# Mutations in a nanobody against a Cytophagales response regulatory domain

The target is a response regulatory domain-containing protein from Cytophagales.

Target sequence: MPKKLRSVVLIDDNETTIFLNNRLLTRLEVADNVLTFSRAEQAFDALWGTETAGAPAHGAPDLVFVDLKMPGMDGFEFLQRFNELPEPVRQQTVLTVLTTSMHAADTARVAQYPNIEYLSKPLTEEKMEKLLKKRF

Starting nanobody, numbered sequentially along the chain: EVQLVESGGGLVQAGGSLRLSCVASGITDGDNTFAWYRQPPGNERDWVATIVVDETYYADSVKGRFTVSRDNAKNTLYLQMNSLEPEDTATYYCWDFDDNIWGQGTLVTVSS

The predicted pose of the binder on its target:
Amino acid sequence: MPKKLRSVVLIDDNETTIFLNNRLLTRLEVADNVLTFSRAEQAFDALWGTETAGAPAHGAPDLVFVDLKMPGMDGFEFLQRFNELPEPVRQQTVLTVLTTSMHAADTARVAQYPNIEYLSKPLTEEKMEKLLKKRF
Amino acid sequence: EVQLVESGGGLVQAGGSLRLSCVASGITDGDNTFAWYRQPPGNERDWVATIVVDETYYADSVKGRFTVSRDNAKNTLYLQMNSLEPEDTATYYCWDFDDNIWGQGTLVTVSS
Repeated sequence: MPKKLRSVVLIDDNETTIFLNNRLLTRLEVADNVLTFSRAEQAFDALWGTETAGAPAHGAPDLVFVDLKMPGMDGFEFLQRFNELPEPVRQQTVLTVLTTSMHAADTARVAQYPNIEYLSKPLTEEKMEKLLKKRF
Repeated sequence: EVQLVESGGGLVQAGGSLRLSCVASGITDGDNTFAWYRQPPGNERDWVATIVVDETYYADSVKGRFTVSRDNAKNTLYLQMNSLEPEDTATYYCWDFDDNIWGQGTLVTVSS
């Protein structure tokens, strides 16, 4: 299968989750590059920090997966900072929040940000195919 | 195919009330999460309210004045807006969070 995306970013503090998701994305040949981060603040700075002006080495990421619950900057804070970016910058990236459970309060917090994808763990081939068809 | 159609907007004097409707077609029998957003003239869309199953959540600026509800038998979401202020003037949008589908919007104008 030819690769369709330039880059996909995985943000999760769990090393096993990063490994499994990276292996899935590689097997499915979803993107030319898969970038991984264990800390949301490091990911945000690398992708949209002031020194890069939102232009990382591979261009703006096409798709970002961010875990909802992480130490330090969590997925909600990541969403807030993403939403503070200019609209043309935000429109280049599909942001998907991953969670272990779909609690109503968490769902409501994510729904305060327009056009965010929200998926339960684990990330699977079926979920990936549906997401790509929907947004790409 | 899911489609959302908002209605009920119009011109109203400050202190007045309006009820907006959002009729959904093609939605499954599940309790999708819906949100109301509004776009004031010349501004980005702002979150107004969300309903997750039977739980409702509101932006601070509308809390106590606006009420969201749904009638699943009619596949319709409502936004009751009371004590309207000129700052509430905006195009109001219904958003299906689960399917990422937006309606075309309905204009609410609140005059002093």

All structures and binding effects described here are predicted by computation, and none has been measured in a laboratory.

## Tryptophan in place of Tyr57

Tyr57, in the binder's CDR2, rests against Ala105 and Ala108 on a target helix. With tryptophan in its place, predicted binding improves relative to the starting design, and this variant becomes the current lead. Trp57 keeps both contacts and also reaches target Ala104. Alanines leave a helix face fairly flat and nonpolar, and the broader indole ring probably covers it more fully.

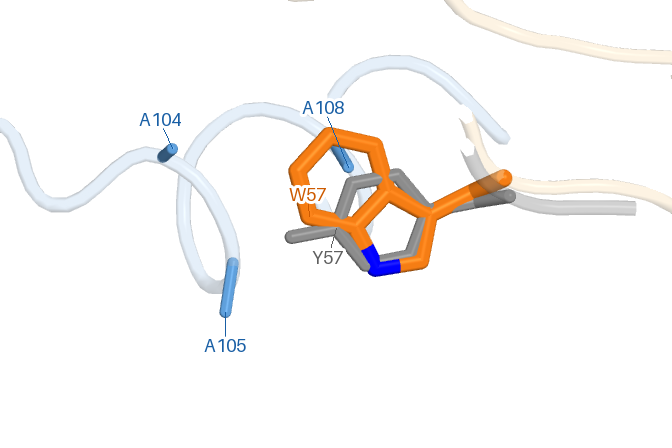
Tryptophan (orange) in place of binder Tyr57 (gray), with target Ala104, Ala105 and Ala108 (blue). These views use one predicted model apiece and draw its polar contacts as dashes; the text counts only contacts that most of the models share.

## Leucine in place of Phe97

Phe97, in the binder's CDR3, contacts Thr107, Val110 and Ala111 on the same target helix and Tyr118 on a target strand. With leucine here, the binder is expected to bind far less avidly, so Phe97 stays. The variant cannot be placed reliably on the target. Leucine is hydrophobic but smaller and branched, and may fit poorly between helix and strand.

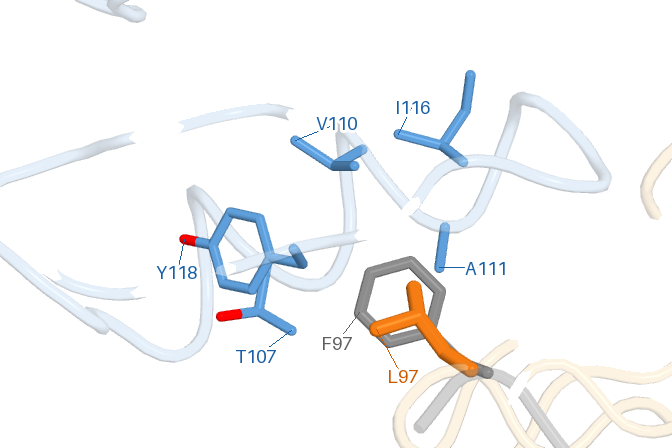
Leucine in place of binder Phe97, with target Thr107, Val110, Ala111, Ile116 and Tyr118.

## Glycine in place of Phe97

Glycine at binder position 97 removes the side chain that meets target Thr107, Val110, Ala111 and Tyr118. In the modelled complex, this variant binds much less favorably than the current lead and is dropped. No dependable arrangement of the two proteins emerges. Lost nonpolar contact and a more flexible CDR3 are both plausible causes.

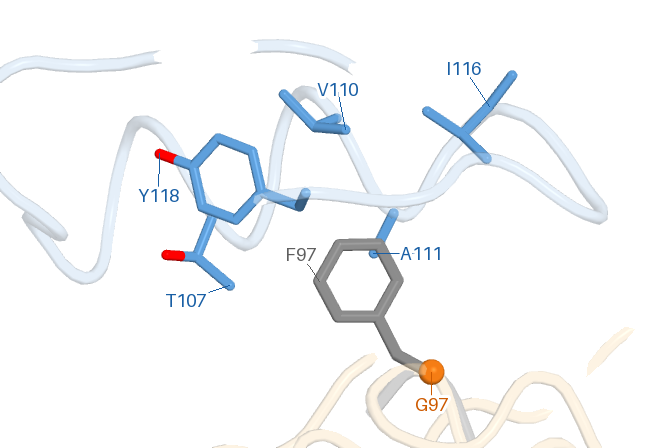
Glycine in place of binder Phe97, overlaid on the current lead's pose, with target Thr107, Val110, Ala111 and Tyr118.

## Phenylalanine in place of Trp57

Phenylalanine puts a smaller ring where binder Trp57 covers target Ala104, Ala105 and Ala108. Predicted binding deteriorates sharply, and Trp57 is retained. Phe57 touches the same alanines, and binder Glu55 gains a contact with target Ala104, so the contacts alone do not explain the loss. The smaller ring may bury less of the helix surface.

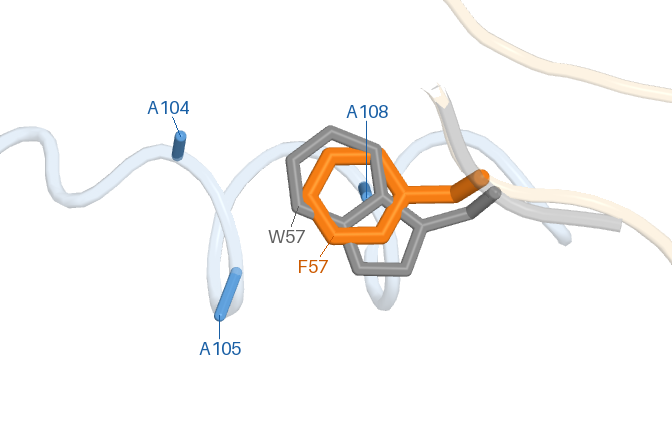
Phenylalanine in place of binder Trp57, with target Ala104, Ala105 and Ala108.

## Isoleucine in place of Thr50

Thr50, in the binder's CDR2, touches target Ala108. With isoleucine in its place, the binder is predicted to bind more avidly, and Ile50 joins Trp57 in the current lead. The new side chain keeps the contact with target Ala108 and extends to Ala111 and Gln112. Isoleucine shares threonine's branching at the beta carbon but is longer and lacks the hydroxyl, which likely adds nonpolar contact while preserving the local shape.

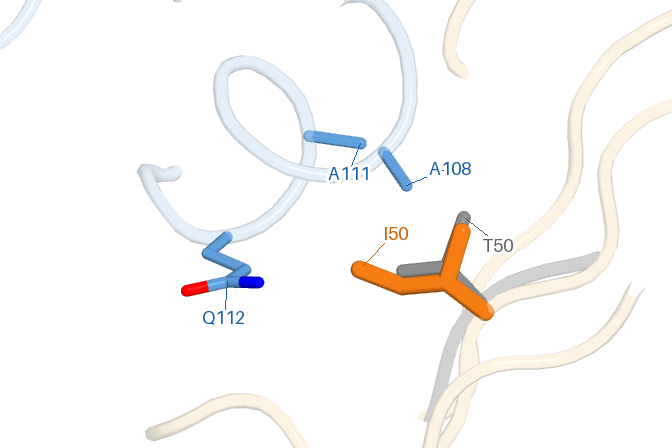
Isoleucine in place of binder Thr50, with target Ala108, Ala111 and Gln112.

## Methionine in place of Phe97

Methionine substitutes a flexible chain for the binder's Phe97 ring, which lies against target Thr107, Val110, Ala111 and Tyr118. The variant is computed to bind far less favorably than the current lead and is not carried forward. Its position on the target is uncertain. With the rest of the binder unchanged, a flexible chain may hold this part of CDR3 in place less well than the ring does.

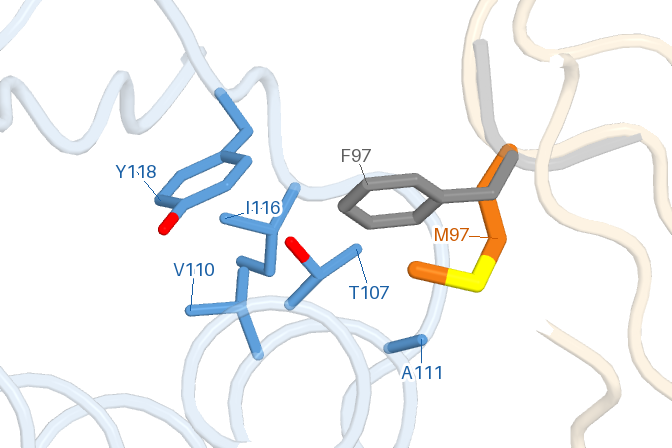
Methionine in place of binder Phe97, overlaid on the current lead's pose, with target Thr107, Val110, Ala111 and Tyr118.

## Leucine in place of Ile50

Binder Ile50, which contacts target Ala108, Ala111 and Gln112, is exchanged for its isomer leucine. Relative to the current lead, predicted binding deteriorates greatly, and Ile50 stays. The model gives no trustworthy placement from which to read new contacts. Because the two residues are alike in size and hydrophobicity, the position of the branch probably matters.

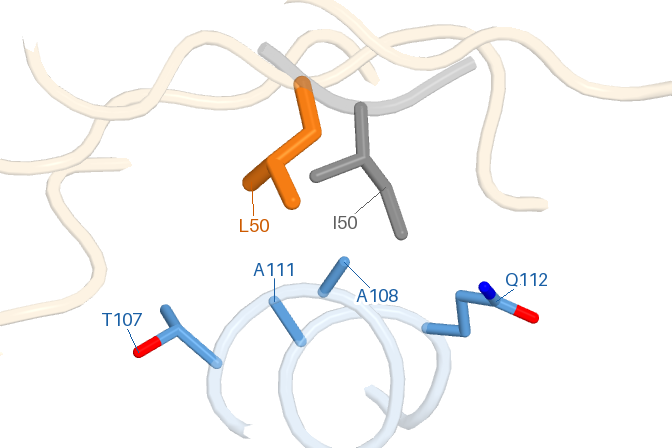
Leucine in place of binder Ile50, with target Thr107, Ala108, Ala111 and Gln112.

## Glutamate in place of Asn100

Asn100, in the binder's CDR3, only grazes target Asn115, Glu117, Lys134 and Arg135. With glutamate here, the binder is expected to bind much less avidly, and the mutation is discarded. The bound geometry is unresolved. Although glutamate could in principle pair with the target's Lys134 or Arg135, repulsion from its Glu117 or from binder Asp98 and Asp99 may dominate. Asparagine may also help shape the loop.

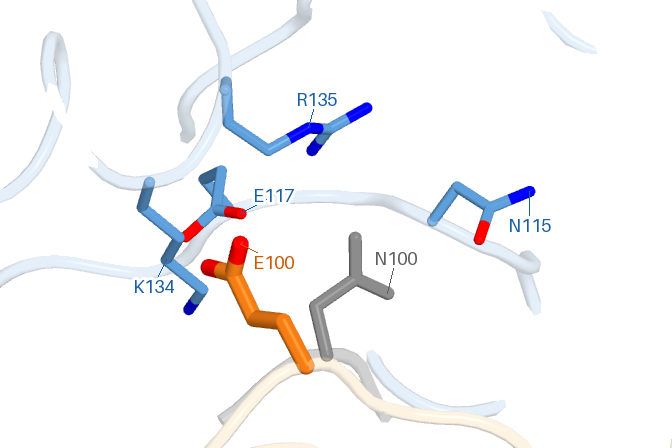
Glutamate in place of binder Asn100, overlaid on the current lead's pose, with target Asn115, Glu117, Lys134 and Arg135.

## Methionine in place of Ile50, glutamate in place of Asp98, serine in place of Asn100

Three binder residues change together. Ile50 lies against target Ala108, Ala111 and Gln112, Asp98 in CDR3 forms a backbone hydrogen bond with target Lys134, and Asn100 skims the edge of the site. In the calculations, the variant binds far less favorably than the current lead, which stands. No reliable complex results, and the loss cannot be assigned to any one mutation. Methionine's lack of a beta branch, shared with leucine, is one possible contributor.

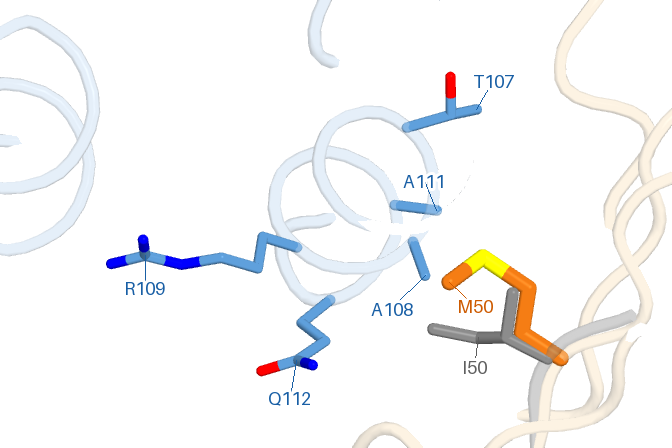
Methionine in place of binder Ile50, overlaid on the current lead's pose, with target Thr107, Ala108, Arg109, Ala111 and Gln112.

## Phenylalanine in place of Trp57, with Ile50 present

Phenylalanine again replaces binder Trp57 over target Ala104, Ala105 and Ala108, now in a design carrying Ile50. Predicted binding deteriorates, though less steeply than before, and Trp57 remains. Phe57 still reaches the same alanines. Both results are consistent with the area of the ring mattering more than which residues it touches.

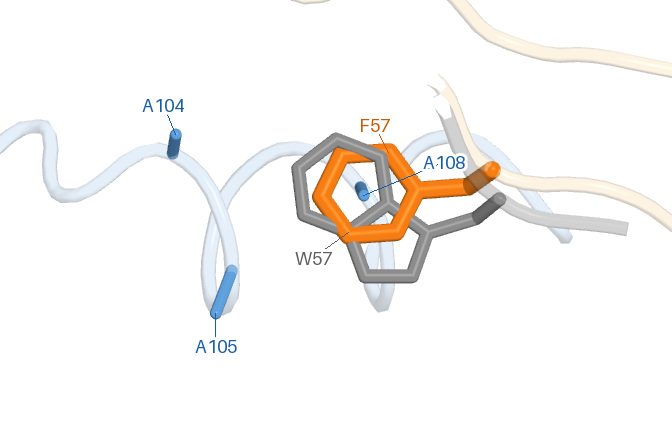
Phenylalanine in place of binder Trp57, beside target Ala104, Ala105 and Ala108.

## Phenylalanine in place of Val52, tyrosine in place of Phe97, alanine in place of Asp98

Val52, in the binder's CDR2, sits against target Ala104, Thr107 and Ala108. Binder Phe97 spans the target's helix and Tyr118, while binder Asp98 makes the backbone hydrogen bond with target Lys134. With all three mutations, the binder is predicted to bind far less avidly, and none is kept. The new contacts cannot be established. Crowding at position 52, a buried hydroxyl at 97 or lost charge at 98 could each contribute, but this variant does not separate them.

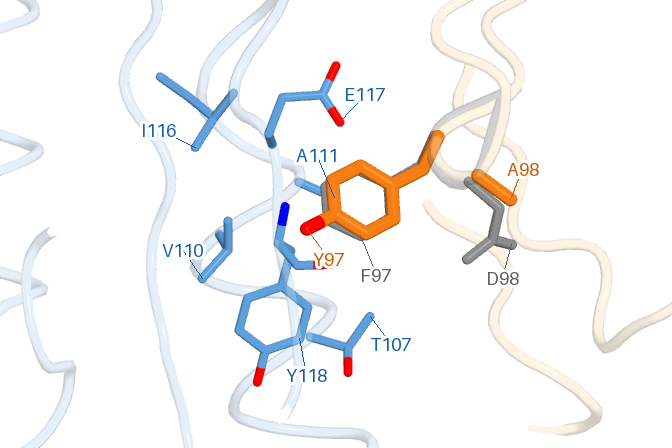
Tyrosine and alanine in place of binder Phe97 and Asp98, overlaid on the current lead's pose, with target Thr107, Val110, Ala111, Ile116, Glu117 and Tyr118.

## Methionine in place of Thr33, proline in place of Val52, threonine in place of Asn100

Thr33, in the binder's CDR1, touches target Thr107. Binder Val52 meets target Ala104, Thr107 and Ala108, and binder Asn100 makes only glancing contact. As modelled, the combined variant binds much less favorably than the current lead and is set aside. It has no well-defined position on the target. Proline may distort the CDR2 backbone, although either of the other mutations could also be responsible.

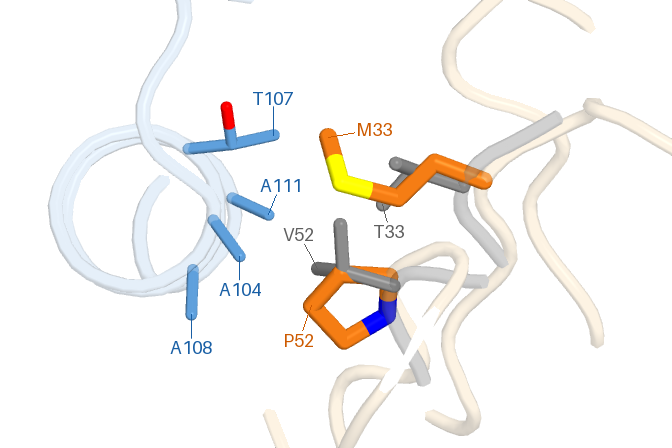
Proline and methionine in place of binder Val52 and Thr33, overlaid on the current lead's pose, with target Ala104, Thr107, Ala108 and Ala111.

## Asparagine in place of Val52

Asparagine introduces a polar amide where binder Val52 meets target Ala104, Thr107 and Ala108. Computed binding deteriorates severely, so Val52 is kept. The prediction does not settle on a binding mode. This largely nonpolar patch probably offers the amide too little hydrogen bonding to make up for the water it would shed.

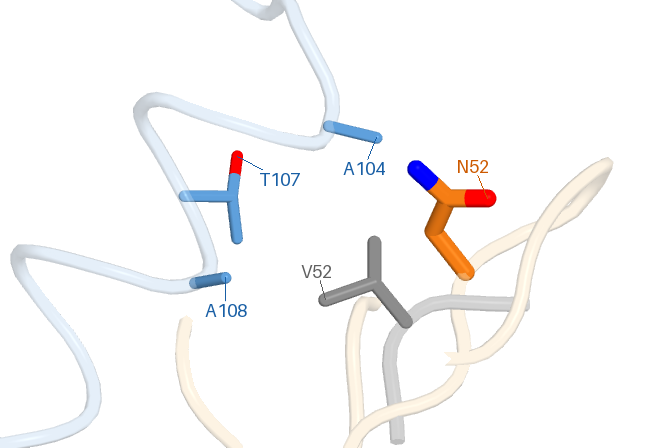
Asparagine in place of binder Val52, with target Ala104, Thr107 and Ala108.

## Methionine in place of Val52

Methionine keeps binder position 52 nonpolar but lengthens the side chain facing target Ala104, Thr107 and Ala108. With this mutation, the binder is expected to bind far less avidly, and the current lead is unchanged. Its placement is again uncertain. Taken with the asparagine result, this suggests that the site favors valine's compact, branched shape, and that hydrophobicity alone is insufficient.

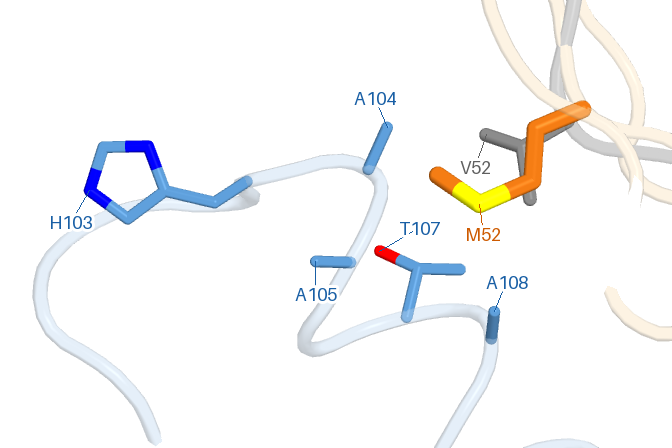
Methionine in place of binder Val52, overlaid on the current lead's pose, with target His103, Ala104, Ala105, Thr107 and Ala108.

## Methionine in place of Phe34 and Phe97, glutamate in place of Asp99

Phe34, in the binder's CDR1, has no persistent contact with the target. In CDR3, Phe97 contacts target Thr107, Val110, Ala111 and Tyr118, and binder Asp99 brushes target Lys134. In the modelled complex, this variant binds more favorably than the current lead, and all three mutations are carried forward.

Met97 retains target Val110, Ala111 and Tyr118 but loses Thr107. Binder Met34 still makes no lasting contact, and Glu99 only brushes target Lys134, so these contacts do not explain the gain. Because Met97 alone is strongly disfavored in the same background, Met34, Glu99 or both appear to change its effect, perhaps by adjusting the nanobody's internal packing or the shape of CDR3.

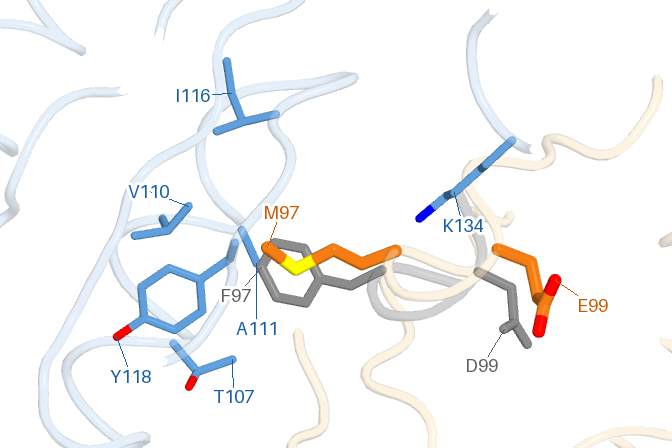
Methionine and glutamate in place of binder Phe97 and Asp99, with target Thr107, Val110, Ala111, Ile116, Tyr118 and Lys134.

## The resulting design

The best design carries Met34, Ile50, Trp57, Met97 and Glu99. It is predicted to bind far better than the starting nanobody, and its interface is modelled with confidence.

Final sequence: EVQLVESGGGLVQAGGSLRLSCVASGITDGDNTMAWYRQPPGNERDWVAIIVVDETWYADSVKGRFTVSRDNAKNTLYLQMNSLEPEDTATYYCWDMDENIWGQGTLVTVSS

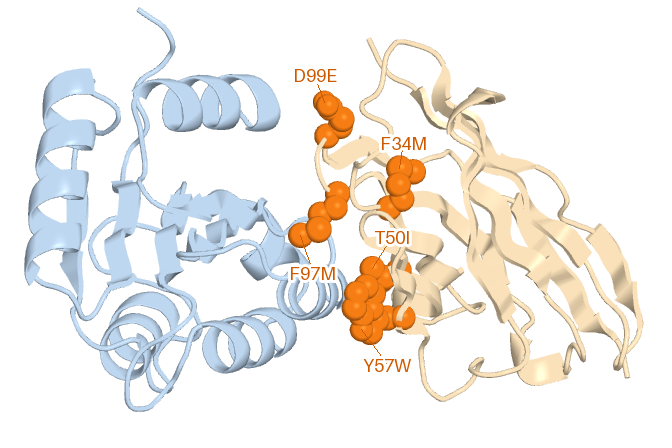
The whole final complex, with the target in pale blue, the binder in pale orange and the side chains that differ from the start as orange spheres.

## What the predictions favor against this target

The predictions favor closely fitted nonpolar side chains along the target's alanine-rich helix, from Ala104 to Gln112. Among the residues tried in the binder's CDR2, they prefer a broad tryptophan ring at 57, beta-branched isoleucine at 50 and compact valine at 52. Binder position 97 links that helix to target Tyr118 through a sizeable hydrophobic side chain: phenylalanine, or methionine when Met34 and Glu99 accompany it.

The rest of the modelled interface relies on residues kept from the start. Binder Tyr37 hydrogen-bonds to the backbone of target Ala111, Gln112 and Tyr113, and binder Trp47 lies against target Gln112. Binder Trp95 and Trp102 cover the target loop at Pro114 and Asn115, while binder Glu44 forms a salt bridge with target Arg90 despite the nearby target Glu87. These binder positions are never varied, so their tolerance is unknown. At the edge of the site, binder Asp98 keeps its backbone hydrogen bond with target Lys134, and binder Asn100 now rests against target Arg135.

The predictions disfavor phenylalanine at binder position 57, leucine at 50, asparagine or methionine at 52, glutamate at 100, and leucine, glycine or methionine as a lone replacement for Phe97. Against this target, they reward the shape of a side chain as well as its hydrophobicity, and even a conservative exchange can carry a large predicted cost.